Q: How does a small helical protein grip a surface where strand backbone needs hydrogen bonds, a tryptophan needs nonpolar company, and charges of both signs lie nearby? The target is a Fis family transcriptional regulator from Photobacterium.

Target sequence: MRKMDKKRDNTIVAALTQVCHVAQEKDNGFQWLTHTVNYQNFPDSLTVVCVYDELPAESVKSAMCRLIQSTLAKQAISLPSPARQIQFKQQTSK

Starting minibinder: SDAEFEYVFGMTASQLKENLRYFLNALENGDLSKLDFAKRFIMYDIKKYMAGPGADKLYEEVLTGDRKDVINVLKMILSALKDDGDND

Predicted complex (target, then binder):
């Protein structure tokens, strides 16, 4: 693991934690998010999956997409394909 | 190989799904020798790569859970990572 990749990891975790802080204050069904990344193809491979109690309305998705993009951009991380890289899922029942 | 690493960062979607499916299959087949490893792997991934009030709940379910609880959490995470072409 490269030293820069460890720093990128920590930066991404911090940025997405900030996103969660804002998102849960909206009280719109947001439950959790997760991310995956391949640092050999960064930032194109960075994927964020946002999980809600029920699939969110388009206005909620748009606001979350803008929040994720703006928060990552403050850390010089620009998502080349946000529509593909930010996904929305409904939490599955067991 | 141990799925929990302090020095492994930036797990790909494919690597994460492969590890989660490994533990799911082992636990569904009754291999309880994998339960502690599965818990440690999932708890690490939740703390490292997940966030939100639901993530805290999943962490506690794994920490205190039995085999069925861990299976349910594995399925929930795998479902969130599933793309259109994936088969369960």
């Amino acid at each position: 693991m490269r030293k820069m990749d460890k720093k990128r990891d920590n930066t991404i975790v911090a940025a997405l934690t900030q996103v969660c802080h804002v998102a849960q204050e909206k009280d719109n069904g947001f439950q959790w998010l997760t991310h995956t990344v391949n640092y050999q193809n960064f930032p194109d491979s960075l994927t964020v999956v946002c999980v809600y109690d029920e699939l969110p309305a388009e206005s909620v998705k748009s606001a979350m997409c803008r929040l994720i993009q703006s928060t990552l951009a403050k850390q010089a991380i620009s998502l080349p394909s946000p529509a593909r890289q930010i996904q929305f899922k409904q939490q599955t029942s067991k | 190989s141990d799925a929990e690493f302090e020095y492994v960062f930036g797990m790909t979607a494919s690597q994460l799904k492969e590890n989660l499916r490994y533990f799911l299959n082992a636990l569904e087949n009754g291999d309880l020798s994998k339960l502690d490893f599965a818990k440690r792997f999932i708890m690490y991934d939740i703390k490292k790569y997940m966030a939100g009030p639901g993530a805290d709940k999943l962490y506690e379910e794994v920490l205190t859970g039995d085999r069925k609880d861990v299976i349910n959490v594995l399925k929930m995470i795998l479902s969130a990572l599933k793309d259109d072409g994936d088969n369960d």

A: Binder residues 49 to 54 form backbone hydrogen bonds along target strand Q31 to H35, while binder M50, L58 and A80 gather around target W32. These structures, and every verdict on binding, are computed rather than measured. Each trial is compared with the working design, the best so far.

Q: Binder M50 rests on target W32 and T34. Is the swap M50D better, worse or a tie?

A: Worse, by prediction, with no reliable binding pose. Aspartate probably pays to shed water beside a ring that suits nonpolar methionine.

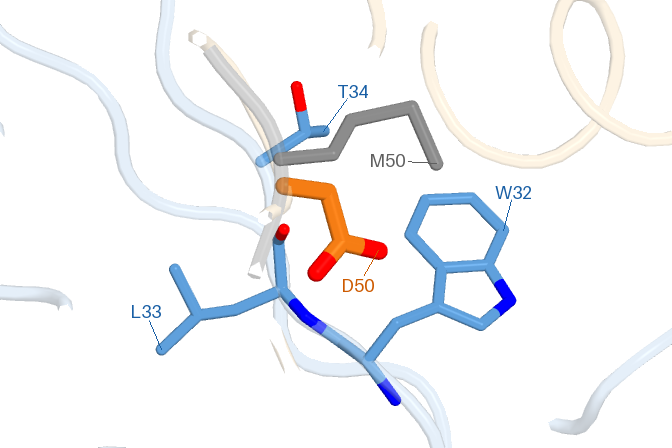
M50D overlaid on the earlier pose near target W32, L33 and T34, with the old side chain gray, the new orange and target residues blue. Here and below, any dashes link polar atoms that lie close in one sampled model; the text follows the consensus of the predictions, so the two can differ.

Q: F9, in the binder's first helix, lies against target K6 and D9. Does F9R bind more tightly?

A: No, predicted binding is essentially unchanged. The arginine finds no lasting partner, and binder M50 and S79 slip off target T34 and T92, apparently at little cost.

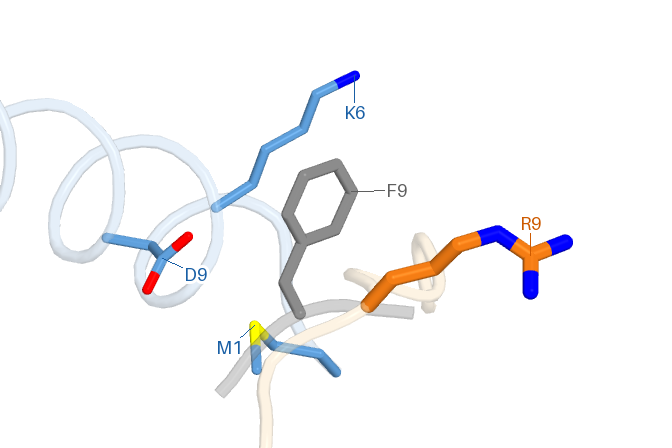
F9R near target M1, K6 and D9.

Q: F9R+A51P also changes a loop alanine that touches target C20 and pairs with the backbone of target L33. How does it compare?

A: It is predicted to bind worse, and its placement is uncertain. Since F9R alone ties, suspicion falls on proline, which has no backbone NH to donate.

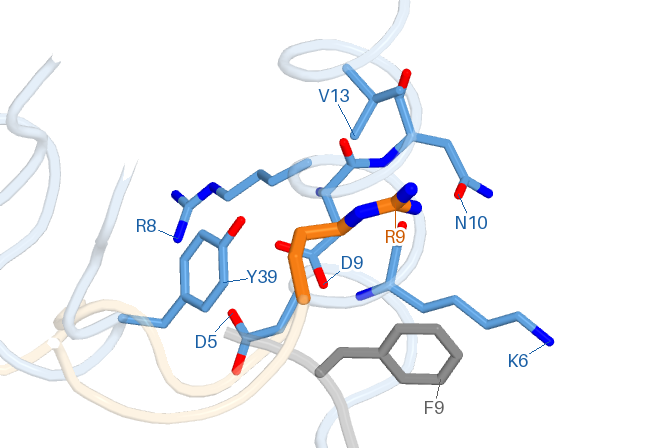
F9R overlaid on the earlier pose near target K6, D9 and N10.

Q: G54, in binder helix 4, bonds backbone to backbone with target Q31. How does G54L alter the interaction?

A: The modelled interaction is diminished, and no convincing pose emerges. Leucine may be too bulky where the backbones meet.

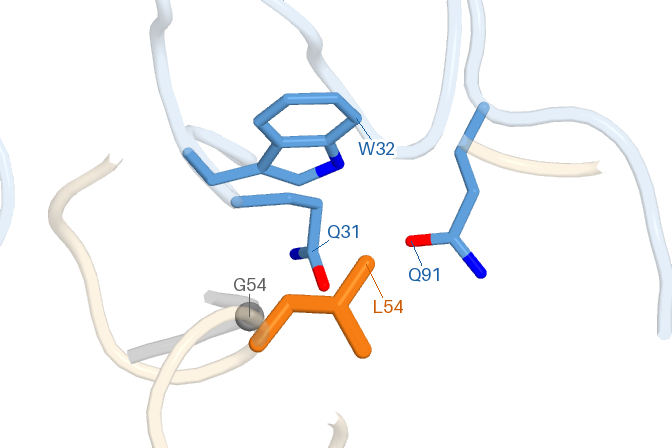
G54L near target Q31, W32 and Q91.

Q: A80, in binder helix 5, sits against target W32. How would you tag A80Y?

A: Worse, as computed. There is no dependable pose to inspect, but tyrosine plausibly overfills a space that fits a methyl group.

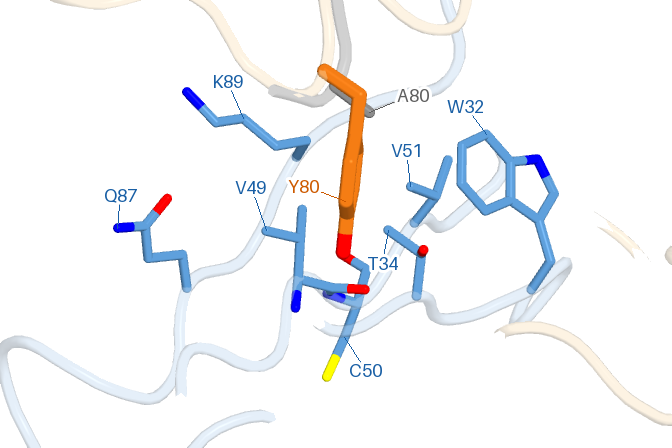
A80Y overlaid on the earlier pose near target W32, T34, V49 and K89.

Q: K48, in binder helix 3, forms a salt bridge with target D9. Does K48I tighten binding?

A: No, it is expected to stay about level. Isoleucine grazes target V13 and H35, and binder P53 picks up target Q31. The bridge seems dispensable, perhaps because water competes for its charges.

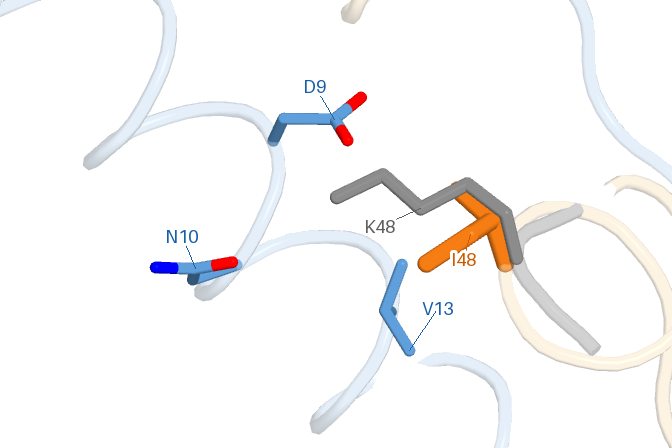
K48I near target D9, N10 and V13.

Q: Binder L16, in helix 2, brushes target T36, and loop residue G52 skims target C20 and F30 to W32. How does L16Q+G52R compare?

A: It binds worse in the prediction, without a settled pose. Arginine might crowd the strand, or glutamine might unsettle the binder's core; this trial cannot separate the two.

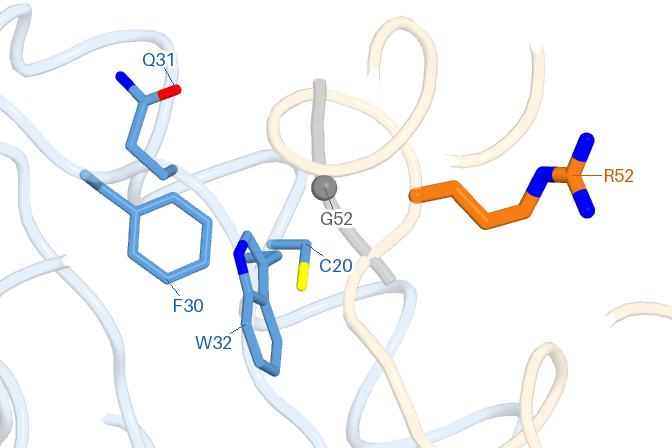
G52R overlaid on the earlier pose near target C20, F30, Q31 and W32.

Q: G54S+N72I changes the glycine paired with target Q31 and a helix 5 asparagine just reaching target K94. What happens to the interaction?

A: It is predicted to be unaltered. Serine keeps the backbone bond and adds a side-chain bond to Q31, while isoleucine leans on K94. Serine may be small enough to fit, though its partner swap could mask a cost.

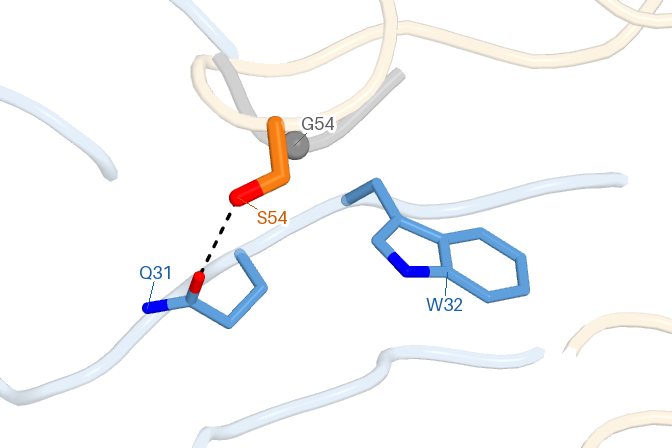
G54S near target Q31 and W32.

Q: M76, in binder helix 5, lies along target Q91 and K94. Is M76K better, worse or a tie?

A: A computed tie. Lysine makes only glancing contact with target W32 and T92, suggesting that the methionine's packing contributes little.

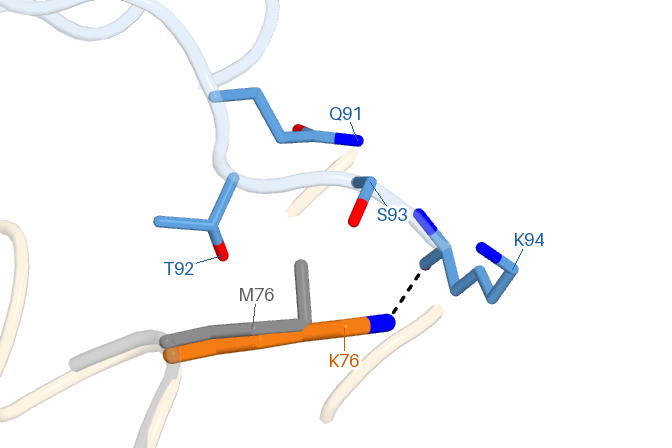
M76K near target Q91, T92, S93 and K94.

Q: Y49, in binder helix 3, rests on target H35, and its backbone bonds to target T34 and H35. Does Y49R bind more tightly?

A: Yes, far more tightly by prediction, and it becomes the working design. Arginine keeps the same contacts, so those do not explain the gain. Elsewhere, binder E6 forms a salt bridge with target K6, binder F9 reaches target D5, and binder A80's backbone bonds to target K89, while binder M11 loses its bond to target V37. The binder may be settling differently.

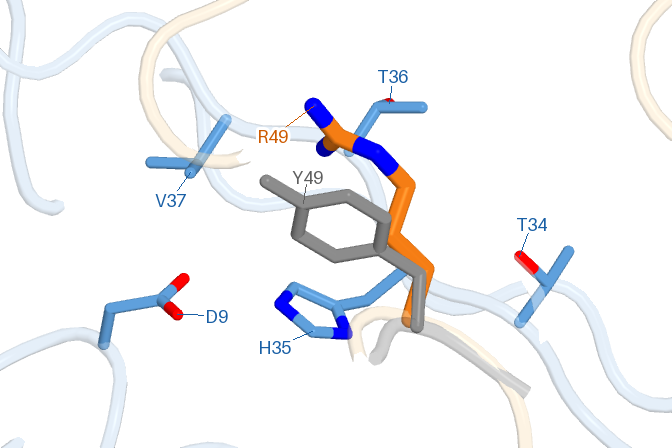
Y49R near target D9, T34, H35 and T36.

Q: Binder A51 has contacts with target C20 and L33. Following A51P alone, how does the binder compare with this working design?

A: It is predicted to bind far worse, with no trustworthy pose. As with the earlier pair of swaps, proline probably disrupts the backbone pairing with L33.

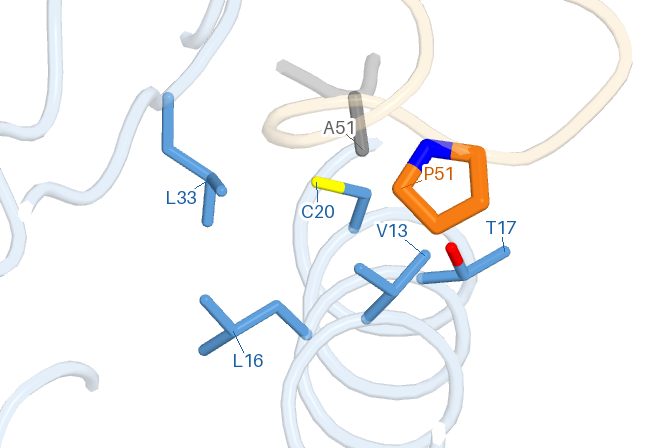
A51P overlaid on the earlier pose near target V13, C20 and L33.

Q: L81, in binder helix 5, lightly touches target T34, T36 and K89. What does L81F do to the interaction?

A: The computed interaction is greatly diminished. Phenylalanine presses on T36, but binder L58 leaves target W32 and binder A80 loses its bond to K89. The ring may wedge the surfaces apart.

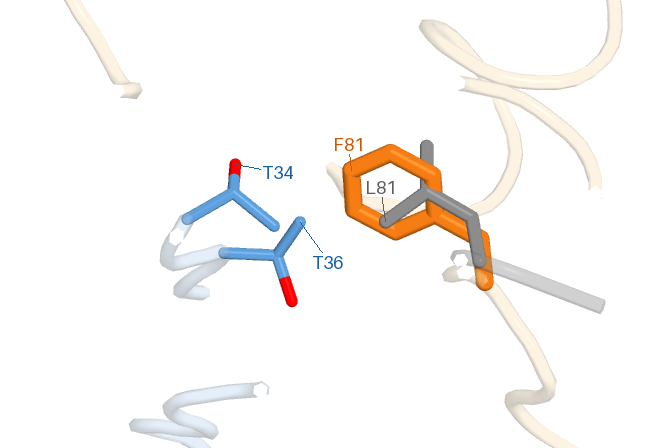
L81F near target T34 and T36.

Q: Binder K48 still bridges to target D9. Which tag fits K48H?

A: A predicted tie. Histidine only brushes target D9, V13 and H35, while the side chain of binder R49 gains bonds to target T34 and H35. Again the bridge looks optional.

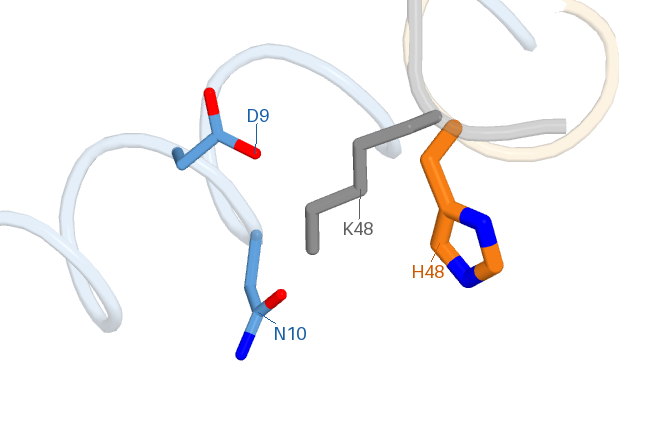
K48H near target D9 and N10.

Q: Does G54Q, at the backbone link to target Q31, give tighter binding?

A: No, predicted binding is weaker. Glutamine keeps the link and lies against target Q31 and W32, but binder F9 loses target D5 and K6, and binder K48 loses its bridge. Fitting the longer side chain may shift the binder.

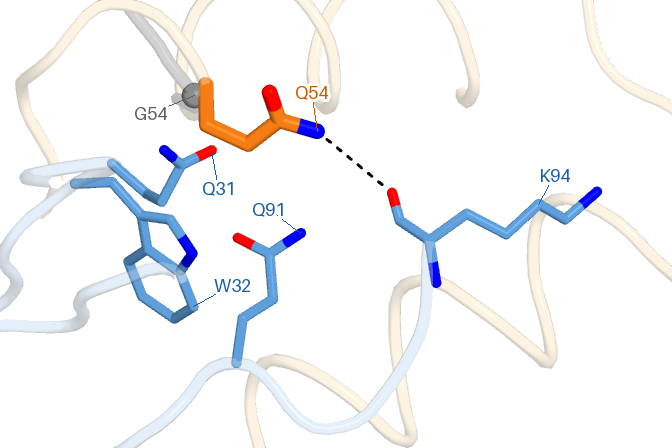
G54Q near target Q31, W32, Q91 and K94.

Q: How does G54N, replacing that same Q31-paired glycine, compare?

A: It is expected to bind far worse. Asparagine keeps the link and adds a hydrogen bond to target Q31, yet binder L58 comes off target W32. That lost packing may outweigh the new bond; size alone cannot explain why glutamine fares less badly.

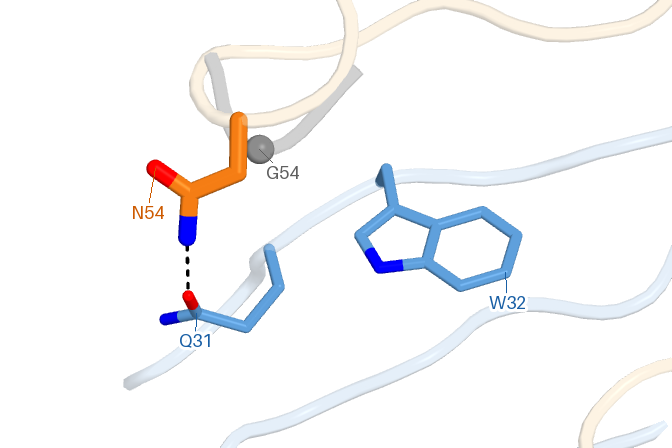
G54N near target Q31 and W32.

Q: D88, at the binder's C terminus, has no regular target partner. How does D88N affect the interaction?

A: It leaves the modelled interaction about the same. Asparagine is equally unattached, so this charge probably matters little. Binder K48's bridge to target D9 lapses without evident cost.

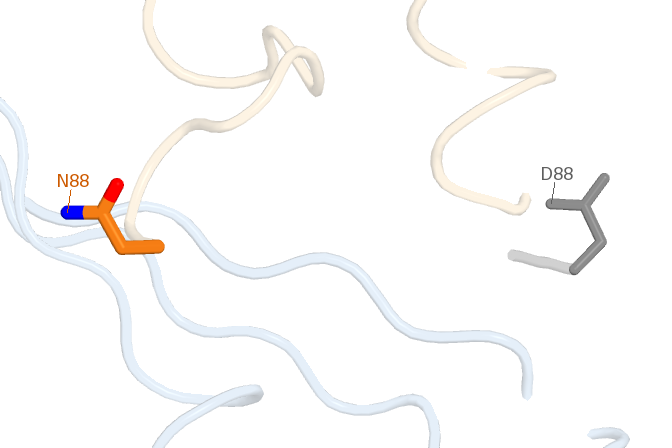
D88N with the old binder overlaid on the new pose and no target residue close enough to draw.

Q: D83, in the binder's tail, also lacks a stable contact. Is D83T better, worse or a tie?

A: A tie in the predictions, plausibly because threonine finds no partner either. The bridge from binder K48 drops out here too.

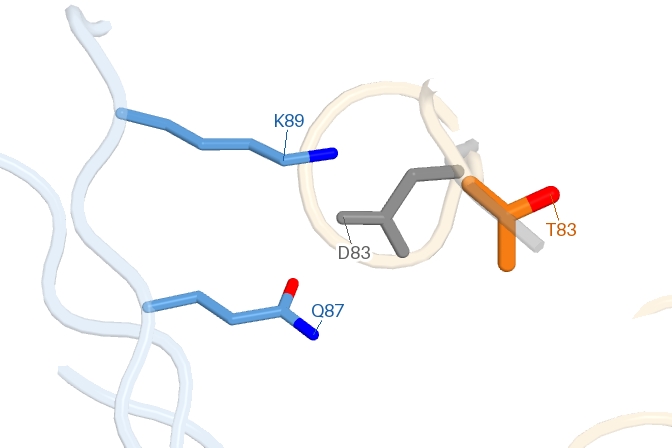
D83T near target Q87 and K89.

Q: In the working design, binder F9 touches target M1, D5, K6 and D9. Does F9R bind more tightly here?

A: Yes, it is predicted to, and the swap is carried forward. Arginine stays against M1, forms a salt bridge with D9 and hydrogen-bonds to target N10, while binder K48 gives up D9. This swap ties without Y49R, so binder R49 probably helps position it to reach those partners.

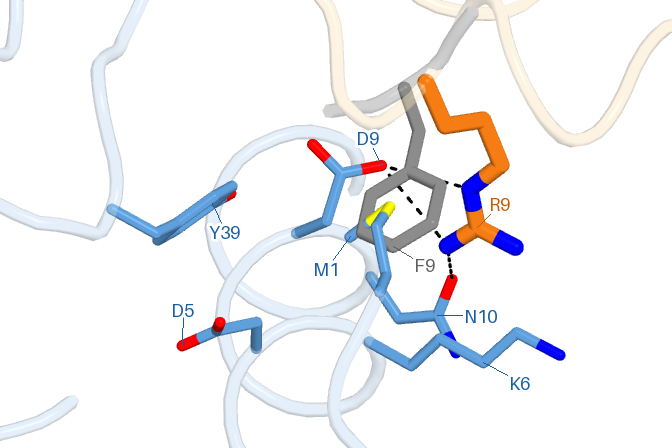
F9R near target M1, D5, K6, D9 and N10.

Q: Binder K48 now only grazes target V13 and H35, and tail residue D84 has no steady partner. How does K48H+D84A compare?

A: It binds better, as computed, and becomes the working design. Histidine hydrogen-bonds to target D9, and alanine skims target T36, T47 and Q87. Binder D83 engages target Q87 and K89, and binder N87 bonds to target N41, while binder S79, A80 and K82 lose their backbone bonds to K89. Removing a charge may let the tail settle, but neither swap is tested alone in this background, so the credit stays with the pair.

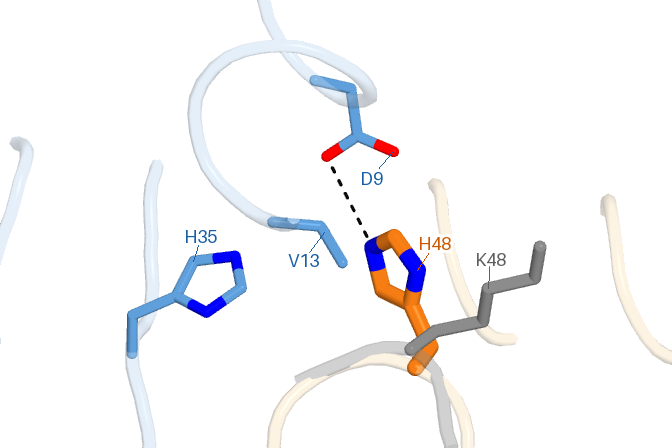
K48H near target D9, V13 and H35.

Q: Which design ranks highest overall?

A: The one carrying F9R+K48H+Y49R+D84A, which is predicted to bind far better than the start and has a confidently modelled interface.

Its sequence: SDAEFEYVRGMTASQLKENLRYFLNALENGDLSKLDFAKRFIMYDIKHRMAGPGADKLYEEVLTGDRKDVINVLKMILSALKDAGDND

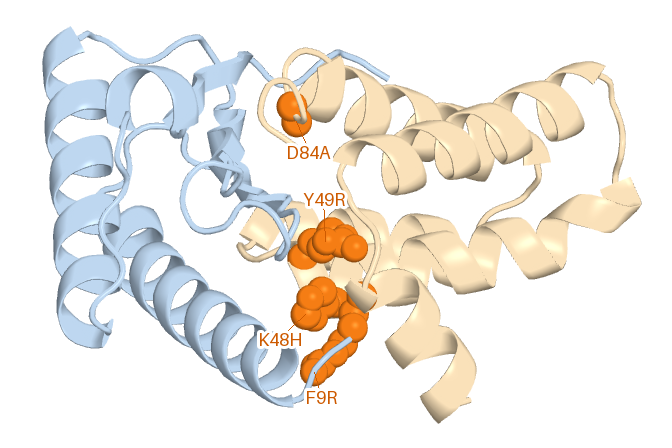
The whole final complex, target pale blue and binder pale orange, with side chains that differ from the start as orange spheres.

Q: What does this target want from a binder?

A: The predictions favor backbone pairing from binder R49, A51 and G54 to target H35, L33 and Q31, with nonpolar binder M50, L58 and small A80 around target W32. They prefer arginine to tyrosine at binder position 49 and, with that present, arginine at 9 facing target D9 and N10. Histidine at binder 48 together with alanine at 84 helps further.

They disfavor aspartate at binder position 50, proline at 51, the aromatic swaps at 80 and 81, and every side chain tried at 54 that is larger than serine. A new contact appears to be a poor trade when it costs binder L58 its packing against target W32.